# A nanobody interface on ferrous iron transport protein A

The target was ferrous iron transport protein A from Vampirovibrio, a member of a family of small proteins involved in bacterial iron uptake.

Target sequence: MQLLQADVGKTLFIRTIADPQAATAAIRLGISSGETVVLAAKVPGGPLVLQRGNVEIALGRDICKHIEVDAE

Starting nanobody: DVQLVESGGGSVQAGGSLRLSCAASGKIDINYYIGWFRQAPGKEREGVAAGSIKGGKSYYADSVKGRFTVSLDNAENTVYLQMNSLKPEDTALYYCAAFAPPDDDLDEYFMEIYWGQGTQVTVSS

Here is the predicted structure of the unmutated complex.
């Protein structure tokens, strides 16, 4: 499913990041295919907050459209 | 660079109103999102309201639509959350947050997060 469709608090497995520029940027933040993250928060109409370990990462909605995940 | 200080929390009976304030110490850029979050003990952090500074648009979670209103005072560099018709389930620690694009070419993808300390809201039945 698209990341935007996931529920807050779910543990998510990152399947693909379809945009090459977004995928490259995501590697800088440790968010790549095969990683597991928690959807820690959604800003209504705004960015999504992912948690990987002790690090929180805010993603704009445009990159989120290119990210597919599996919920546990 | 941005520090956020919440105020206006407190205790109120169900059906009451509170107005939360979020004062920013740095200049809030036009491209920032300002959001309000809440978290009750043992629950997930919920984004309840947000405002886009540039567009003047406001967004709300379904659980608070029609009851909460977000607004911005540019002159005082302060964001407000007006909470009306409060319910016991609105009891939580309320945080404001600023989401800022970084200075690099990837700012539409990733944003910096500045969190406030939180202010407690307690709604008794």
């Amino acid at each position: 499913m698209q990341l935007l469709q996931a529920d807050v608090g779910k543990t998510l497995f990152i399947r693909t990041i379809a945009d090459p520029q977004a995928a490259t940027a995501a590697i800088r933040l440790g968010i790549s295919s095969g990683e597991t993250v928690v959807l820690a928060a959604k800003v209504p109409g705004g960015p999504l907050v992912l948690q990987r370990g002790n690090v929180e990462i805010a993603l704009g909605r445009d990159i989120c459209k290119h990210i597919e995940v599996d919920a546990e | 660079d941005v520090q956020l200080v919440e105020s206006g929390g407190g205790s109120v009976q169900a059906g009451g109103s509170l107005r939360l304030s979020c004062a920013a110490s740095g200049k809030i850029d036009i491209n920032y999102y300002i959001g309000w979050f809440r978290q009750a003990p043992g629950k997930e952090r919920e984004g309840v309201a947000a405002g886009s500074i540039k567009g003047g648009k406001s967004y709300y979670a379904d659980s608070v639509k029609g009851r909460f209103t977000v607004s911005l005072d540019n002159a005082e560099n302060t964001v407000y959350l007006q909470m009306n018709s409060l319910k016991p389930e609105d009891t939580a620690l309320y945080y404001c947050a600023a989401f800022a694009p970084p200075d690099d070419d990837l700012d539409e993808y990733f944003m910096e997060i500045y969190w406030g300390q939180g202010t407690q809201v307690t709604v008794s039945s």

The site comprised a helical patch (including A22, A25, A26, R28, L29, D62 and I63), a strand running from E56 to L59, and the neighboring stretch from A40 to V49, which contains a proline- and glycine-rich loop. Both chains are numbered sequentially, without an antibody numbering scheme. Mutations were always in the nanobody, and target residues are identified as such.

Every structure and binding outcome described here was computed, not measured. Each design was built on and compared with the best one so far, called the reference.

## CDR3 along the target's helices and strand

The first design combined E108N and F110A. E108 had no stable contact, whereas F110 lay against target A25, A26, L29, I57, L59 and I63. The pair was predicted to be harmless, and the reference was retained. A110 reached only target L29, and N108 grazed target G60 and D62. The contacts did not explain why so much packing could be lost without cost.

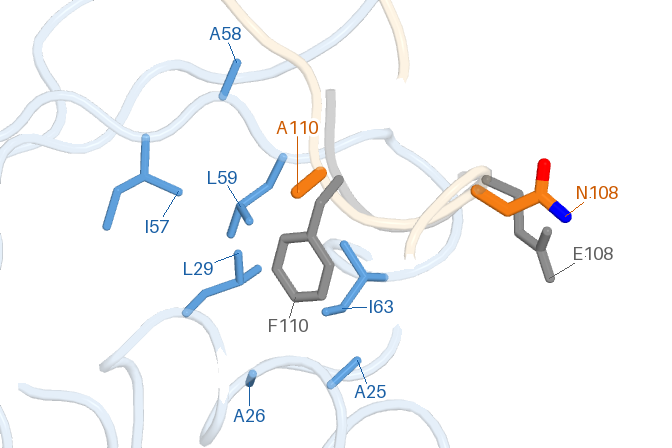
F110A and E108N near target A25, L29, I57 and I63, with old side chains in gray, new ones in orange and target residues in blue. Only one of the repeated predictions is pictured each time, with dashes for its possible hydrogen bonds; the description keeps to bonds found in a majority of the models.

P102I and M111Y came next. P102 made no lasting contact; M111 touched target P47 and formed a backbone hydrogen bond with target A58. Computed binding went up, and this design became the reference. Y111 kept both interactions and added packing against target A58 and G60, while I102 remained out of steady contact. The broad ring may have covered this surface of small residues better, although the two mutations were not separated.

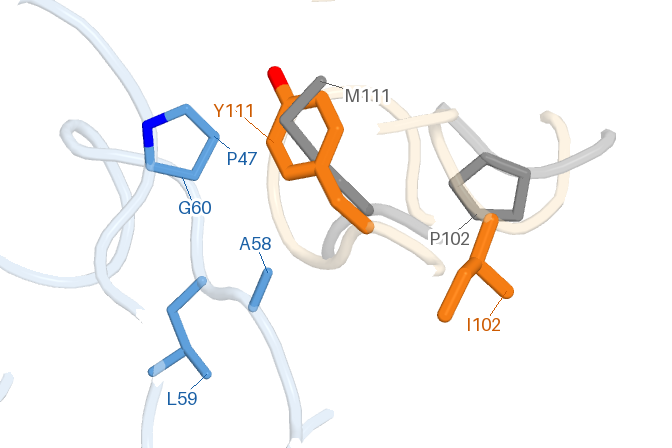
M111Y and P102I, with target P47, A58, L59 and G60.

## The loop around target P44 and its flanks

In CDR2, A50M was paired with Y59F. A50 had only brushed target V43 and P44, and Y59 rested on target P44 and G45. Computed binding stayed level, so neither was kept. M50 extended to target V43, G46 and P47 without evident benefit. F59 preserved the tyrosine's contacts, suggesting that the hydroxyl mattered little.

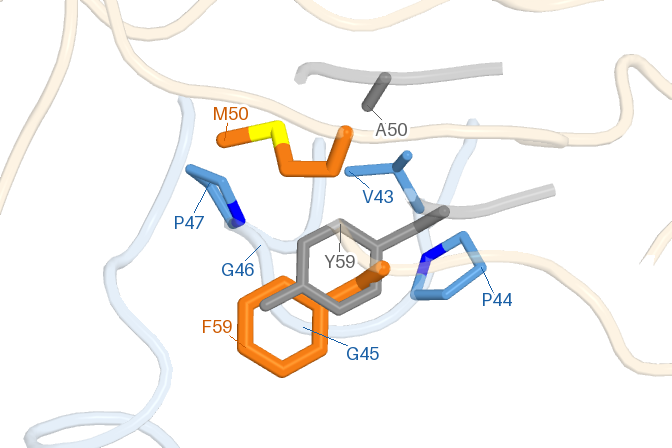
A50M and Y59F beside the target loop from V43 to P47.

Y59F, on the same loop, was then combined with F99W in CDR3, where F99 had touched target V43, P47, V49 and A58. This too was predicted to be harmless and was not adopted. F59 packed as before, but W99 met only target V43 and P47. The larger ring was apparently accommodated without fitting any better.

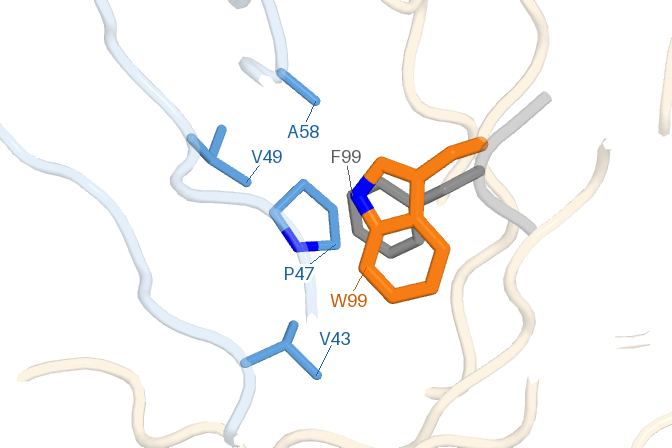
F99W among target V43, P47, V49 and A58.

F99L altered that same hydrophobic contact, alongside Y109F. Y109 had packed against target Q21, A22 and I63, with a backbone hydrogen bond to target G60. Computed binding hardly moved, and the reference stood. L99 retained target V43, P47 and A58, while F109 kept target I63 and the backbone bond. Both replacements were bulky and nonpolar, which may have sufficed.

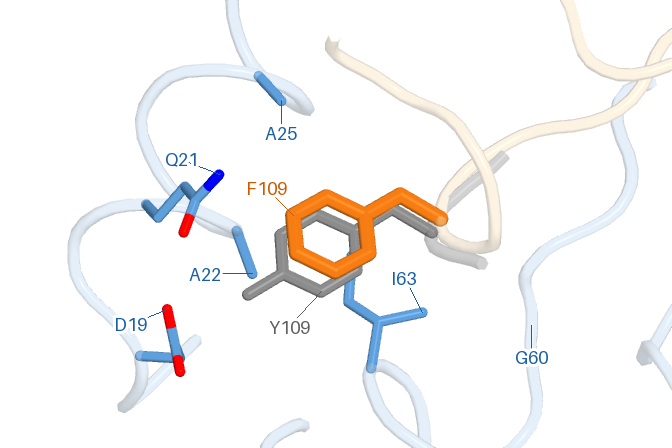
Y109F, with target Q21, A22, G60 and I63.

## CDR1 and the strand at target E56

Y33N and I113H changed a CDR1 residue lying on target G46 and P47 and a CDR3 residue lying on target V49, E56 and A58. The combination was predicted to be neutral and was set aside. N33 lost steady contact, whereas H113 hydrogen-bonded to target E56 and packed against it and target A58. A loss and a gain may have canceled.

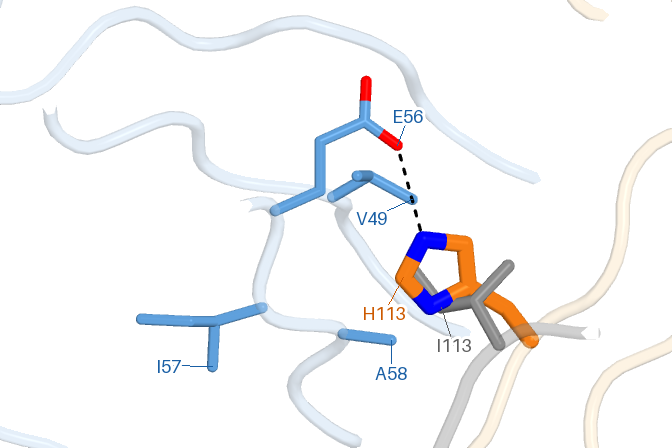
I113H facing target V49, E56 and A58.

The following design carried G35A and I113T. G35 had no stable contact, and I113 again started on target V49, E56 and A58. Computed binding went up sharply, making this the new reference. T113 hydrogen-bonded to target E56 and packed along target E56, I57 and A58, while A35 just reached target V43. Nanobody F37, A50 and I102 also gained contacts with target K42, P44 and I57, respectively.

Threonine keeps isoleucine's strand-favoring branched shape while offering a hydroxyl to the carboxylate, and alanine may have steadied the nanobody backbone. Neither was tested alone, and H113 had also bonded to target E56, so that bond was unlikely to be the whole explanation.

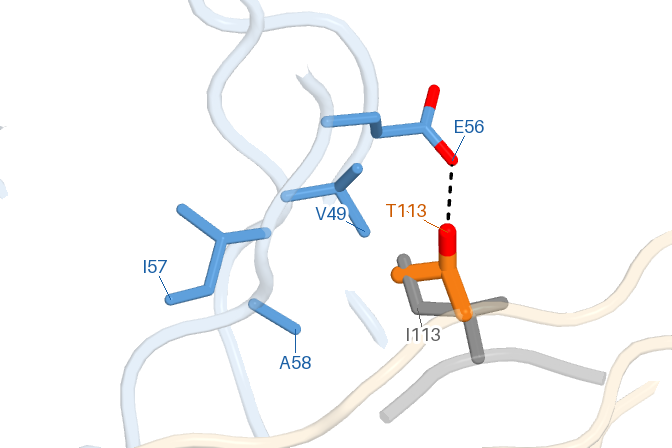
I113T against target V49, E56, I57 and A58.

Y33I was then introduced with E108N. Y33 lay on target G46 and P47, and in this reference E108 sat near the like-charged target D62. The pair was predicted to be helpful, and both were carried forward in a new reference. I33 kept target P47, N108 skimmed target G60, and nanobody Y109 gained target D62. Relief of charge repulsion was a plausible cause, though Y33I could also have contributed.

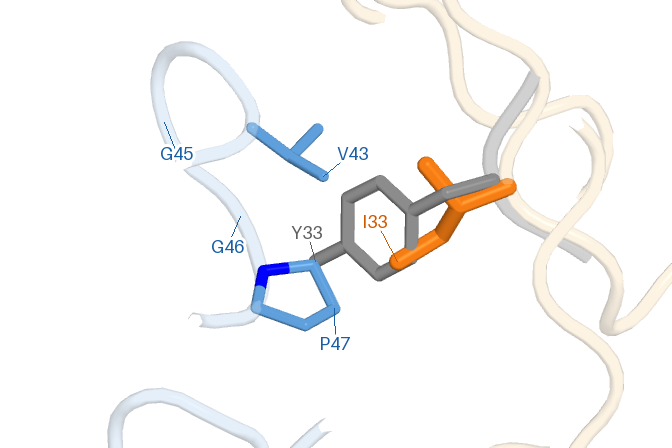
Y33I beside target V43, G45, G46 and P47.

## The helical patch

Y59R and Y109I replaced two tyrosines, the first on target P44 and G45, the second on target A22, D62 and I63. Computed binding went down, and both were discarded. R59 still touched the loop. I109 kept the backbone bond to target G60 but packed only against target I63, and neighboring Y111 lost target G60. A branched side chain may have been too short to span the patch.

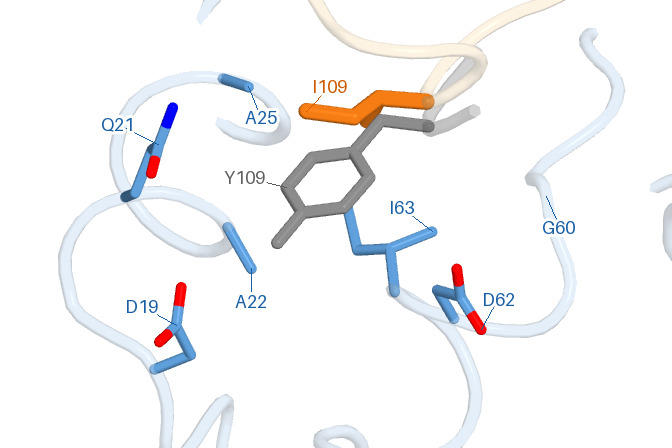
Y109I, with target A22, G60, D62 and I63.

Another design joined D103E to F110Y. D103 formed a salt bridge with target R28, and F110 occupied the nonpolar surface between the helices and the strand. These mutations were predicted to be harmful and were dropped. E103 maintained the bridge. Y110 hydrogen-bonded to target R28 but kept packing only on target A25 and L29, suggesting that the hydroxyl drew the ring away from its hydrophobic seat.

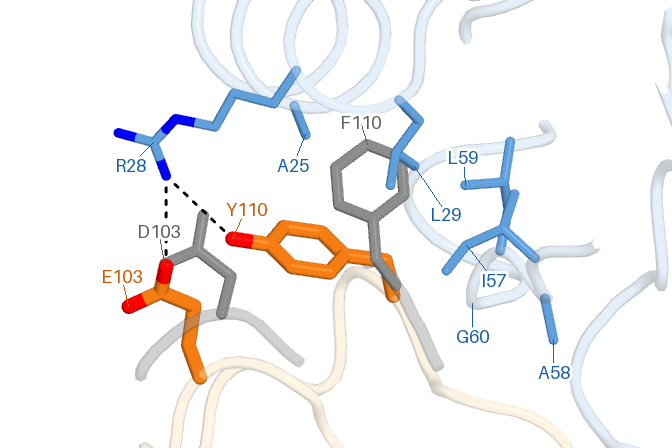
F110Y and D103E near target A25, R28, L29 and I57.

I102V and Y109V shortened residues that touched target I57 and target A22, D62 and I63, respectively. Computed binding again went down, leaving the reference in place. V102 scarcely reached target I57. V109 held only target I63 and its backbone bond, and Y111 again lost target G60. The resemblance to I109 supported a preference for a ring at position 109.

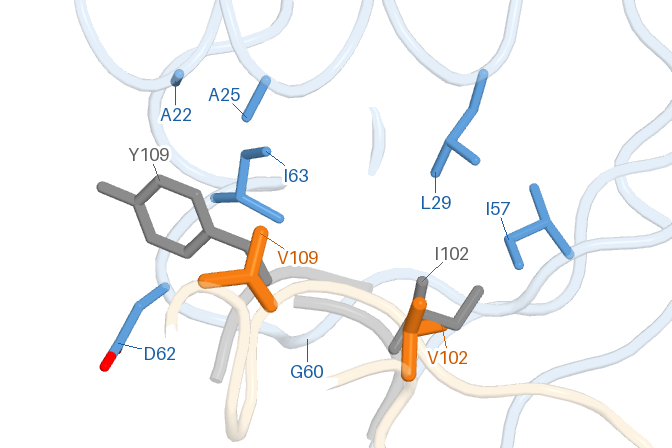
Y109V and I102V, with target A22, I57, D62 and I63.

## The hydrophobic surface around target V43 and A58

Y59L was tested with F99Y. Y59 lay on target P44 and G45, and F99 now rested on target V43, V49 and A58. The design was predicted to be very harmful and was rejected. Both new residues kept those contacts, and Y99 added target P47, but packing by F37, F110 and Y111 thinned. A hydroxyl among nonpolar groups may have been costly to bury.

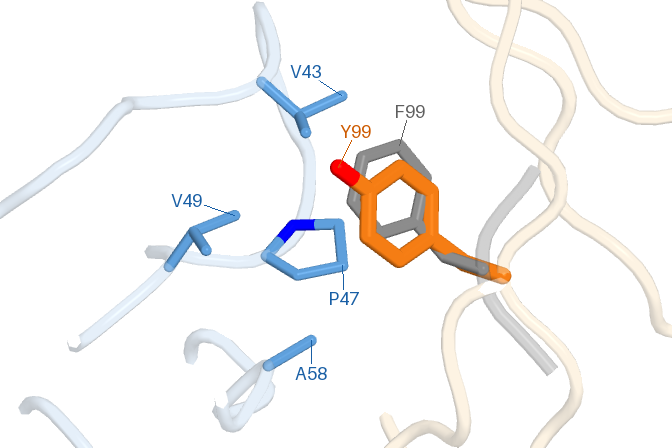
F99Y among target V43, P47, V49 and A58.

A35I accompanied F99Y in the next design; A35 had only grazed target V43, which F99 also touched. Computed binding went down steeply, and the reference was kept. The nanobody shifted on the target, with I35 meeting target A41 and V43 while Y99 and F37 both lost target V43. Crowding by the isoleucine may have compounded any penalty from the hydroxyl.

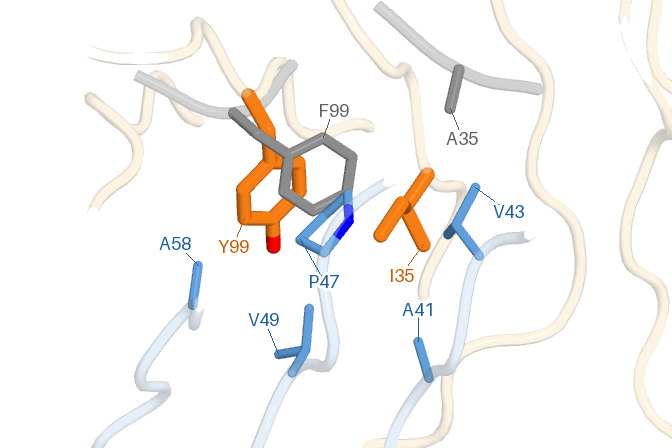
F99Y and A35I, with target A41, V43, P47, V49 and A58.

F99N and Y111L removed two rings that both touched target A58, with Y111 also covering target P47 and G60. Together they were predicted to be strongly harmful and were not retained. No reliable binding geometry emerged, so new contacts could not be assigned. Losing both rings may have dismantled the center of the interface.

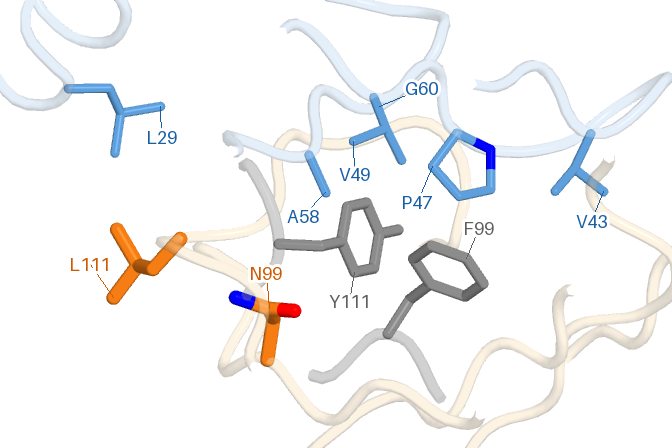
Y111L and F99N, with target V43, P47, A58 and G60.

## CDR3 across the strand and adjoining helix

F110E and T113Y changed the phenylalanine on the helical patch and the threonine bonded to target E56. Computed binding went down, and neither was kept. E110 touched only target L29 and I57, placing a charge on a nonpolar surface. Y113 still bonded to target E56, but framework W115 lost its own bond to that residue. Either effect could have accounted for the decline.

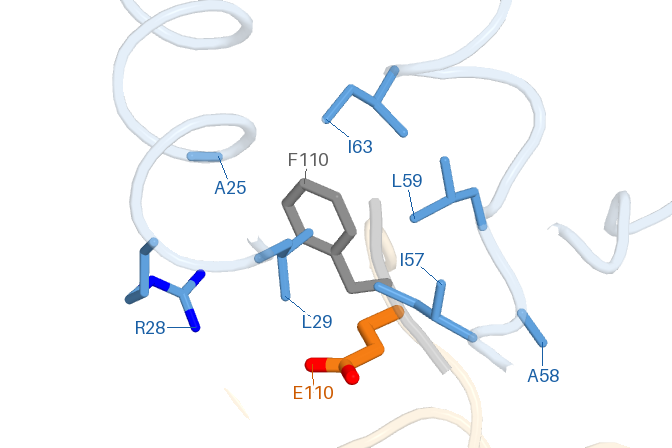
F110E near target A25, R28, L29 and I57.

F99V and F110L swapped both phenylalanines, one on target V43, V49 and A58 and one on the helical patch, for smaller aliphatic residues. The predicted harm was large, and the reference stood. V99 made only glancing contact with target V43 and P47, L110 kept just target A25 and L29, and T113 lost its hydrogen bond. Since A110 and L99 had been tolerated in earlier pairs, valine's short reach was the likelier problem.

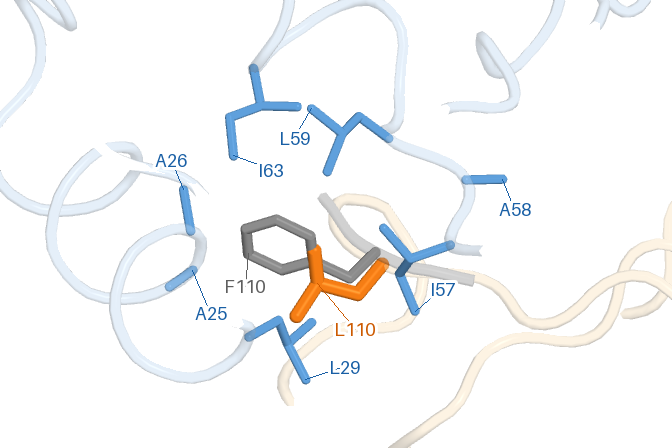
F110L, with target A25, A26, L29, I57 and I63.

F99W was revisited with Y111I, again changing the two rings that met target A58. Computed binding went down markedly, and the design was discarded. The complex could not be modeled with confidence. W99 had been tolerated beside Y111 in an earlier reference, so suspicion fell mainly on the loss of that tyrosine.

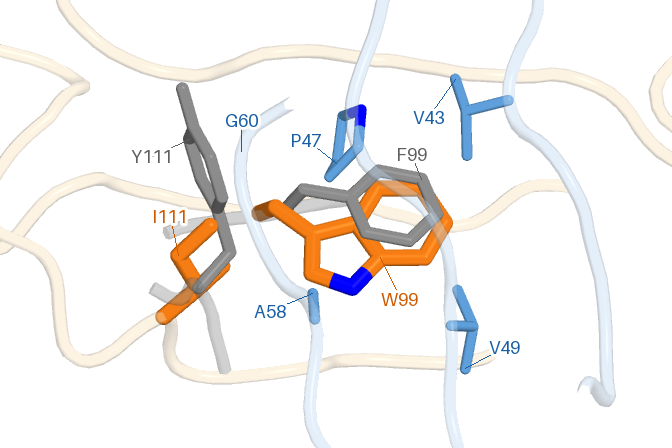
F99W and Y111I among target V43, P47, V49, A58 and G60.

I102K and N108S altered residues that packed on target I57 and skimmed target G60, respectively. The pair was predicted to be harmful and was not adopted. S108 behaved much like asparagine, but K102 made no steady contact, and F110, Y111 and T113 each lost some packing on the strand. Lysine was probably ill suited to the hydrophobic surface near target I57 and L29.

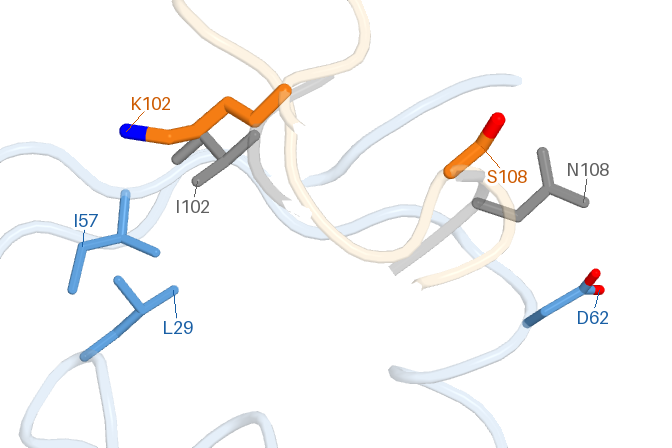
N108S and I102K, with target L29, I57 and D62.

Y59F, at target P44 and G45, was combined with F99Y, at target V43, V49 and A58. Computed binding went down substantially, and the reference was unchanged. Both rings kept their partners and Y99 added target P47, while F37, E44 and F110 lost contacts. Y59F had appeared in two neutral designs, whereas every design containing F99Y fared much worse, which implicated the added hydroxyl.

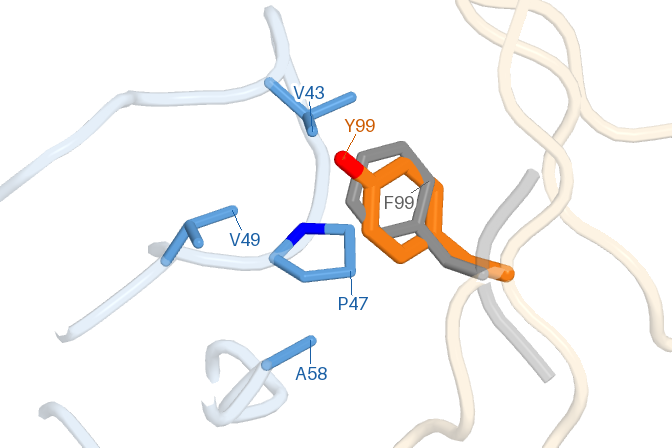
F99Y facing target V43, P47, V49 and A58.

## The assembled interface

The best design overall carried Y33I, G35A, P102I, E108N, M111Y and I113T. Its interface was modeled with confidence, and its predicted binding was far better than that of the starting nanobody.

Final nanobody: DVQLVESGGGSVQAGGSLRLSCAASGKIDINYIIAWFRQAPGKEREGVAAGSIKGGKSYYADSVKGRFTVSLDNAENTVYLQMNSLKPEDTALYYCAAFAPIDDDLDNYFYETYWGQGTQVTVSS

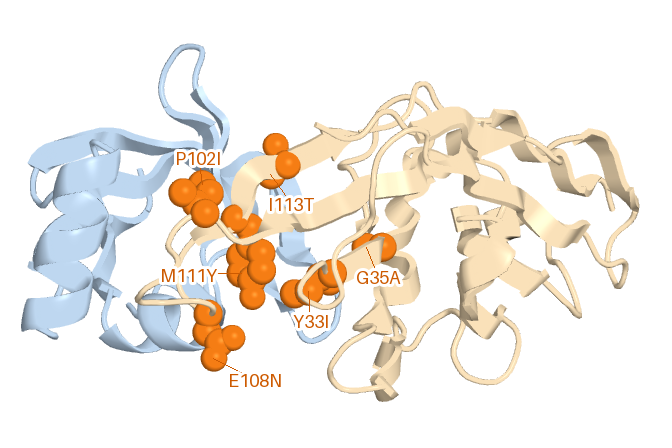
The final complex, with the target in pale blue, the nanobody in pale orange and side chains that differ from the start as orange spheres.

## What the target wants from a binder

The predictions favored a largely hydrophobic CDR3 laid along the target strand, held by backbone hydrogen bonds from positions 109 and 111 to target G60 and A58. Position 99 suited a sizable nonpolar residue such as phenylalanine, position 111 a tyrosine, and position 109 an aromatic ring. Phenylalanine at 110 covered the helical patch most fully, although alanine was tolerated in one pairing.

Around this core, the models favored threonine at 113 and tryptophan at 115 bonded to target E56, aspartate at 103 opposite target R28, isoleucine at 102, and uncharged asparagine at 108 near target D62. Alanine at 35, isoleucine at 33, F37 and Y59 lined the target stretch from A41 to P47.

The predictions argued most consistently against tyrosine at 99 and against aliphatic replacements for the rings at 109 and 111. They also disfavored short or polar residues at 99, bulk at 35, polar groups at 110 and lysine at 102, though each of these was seen only alongside another mutation.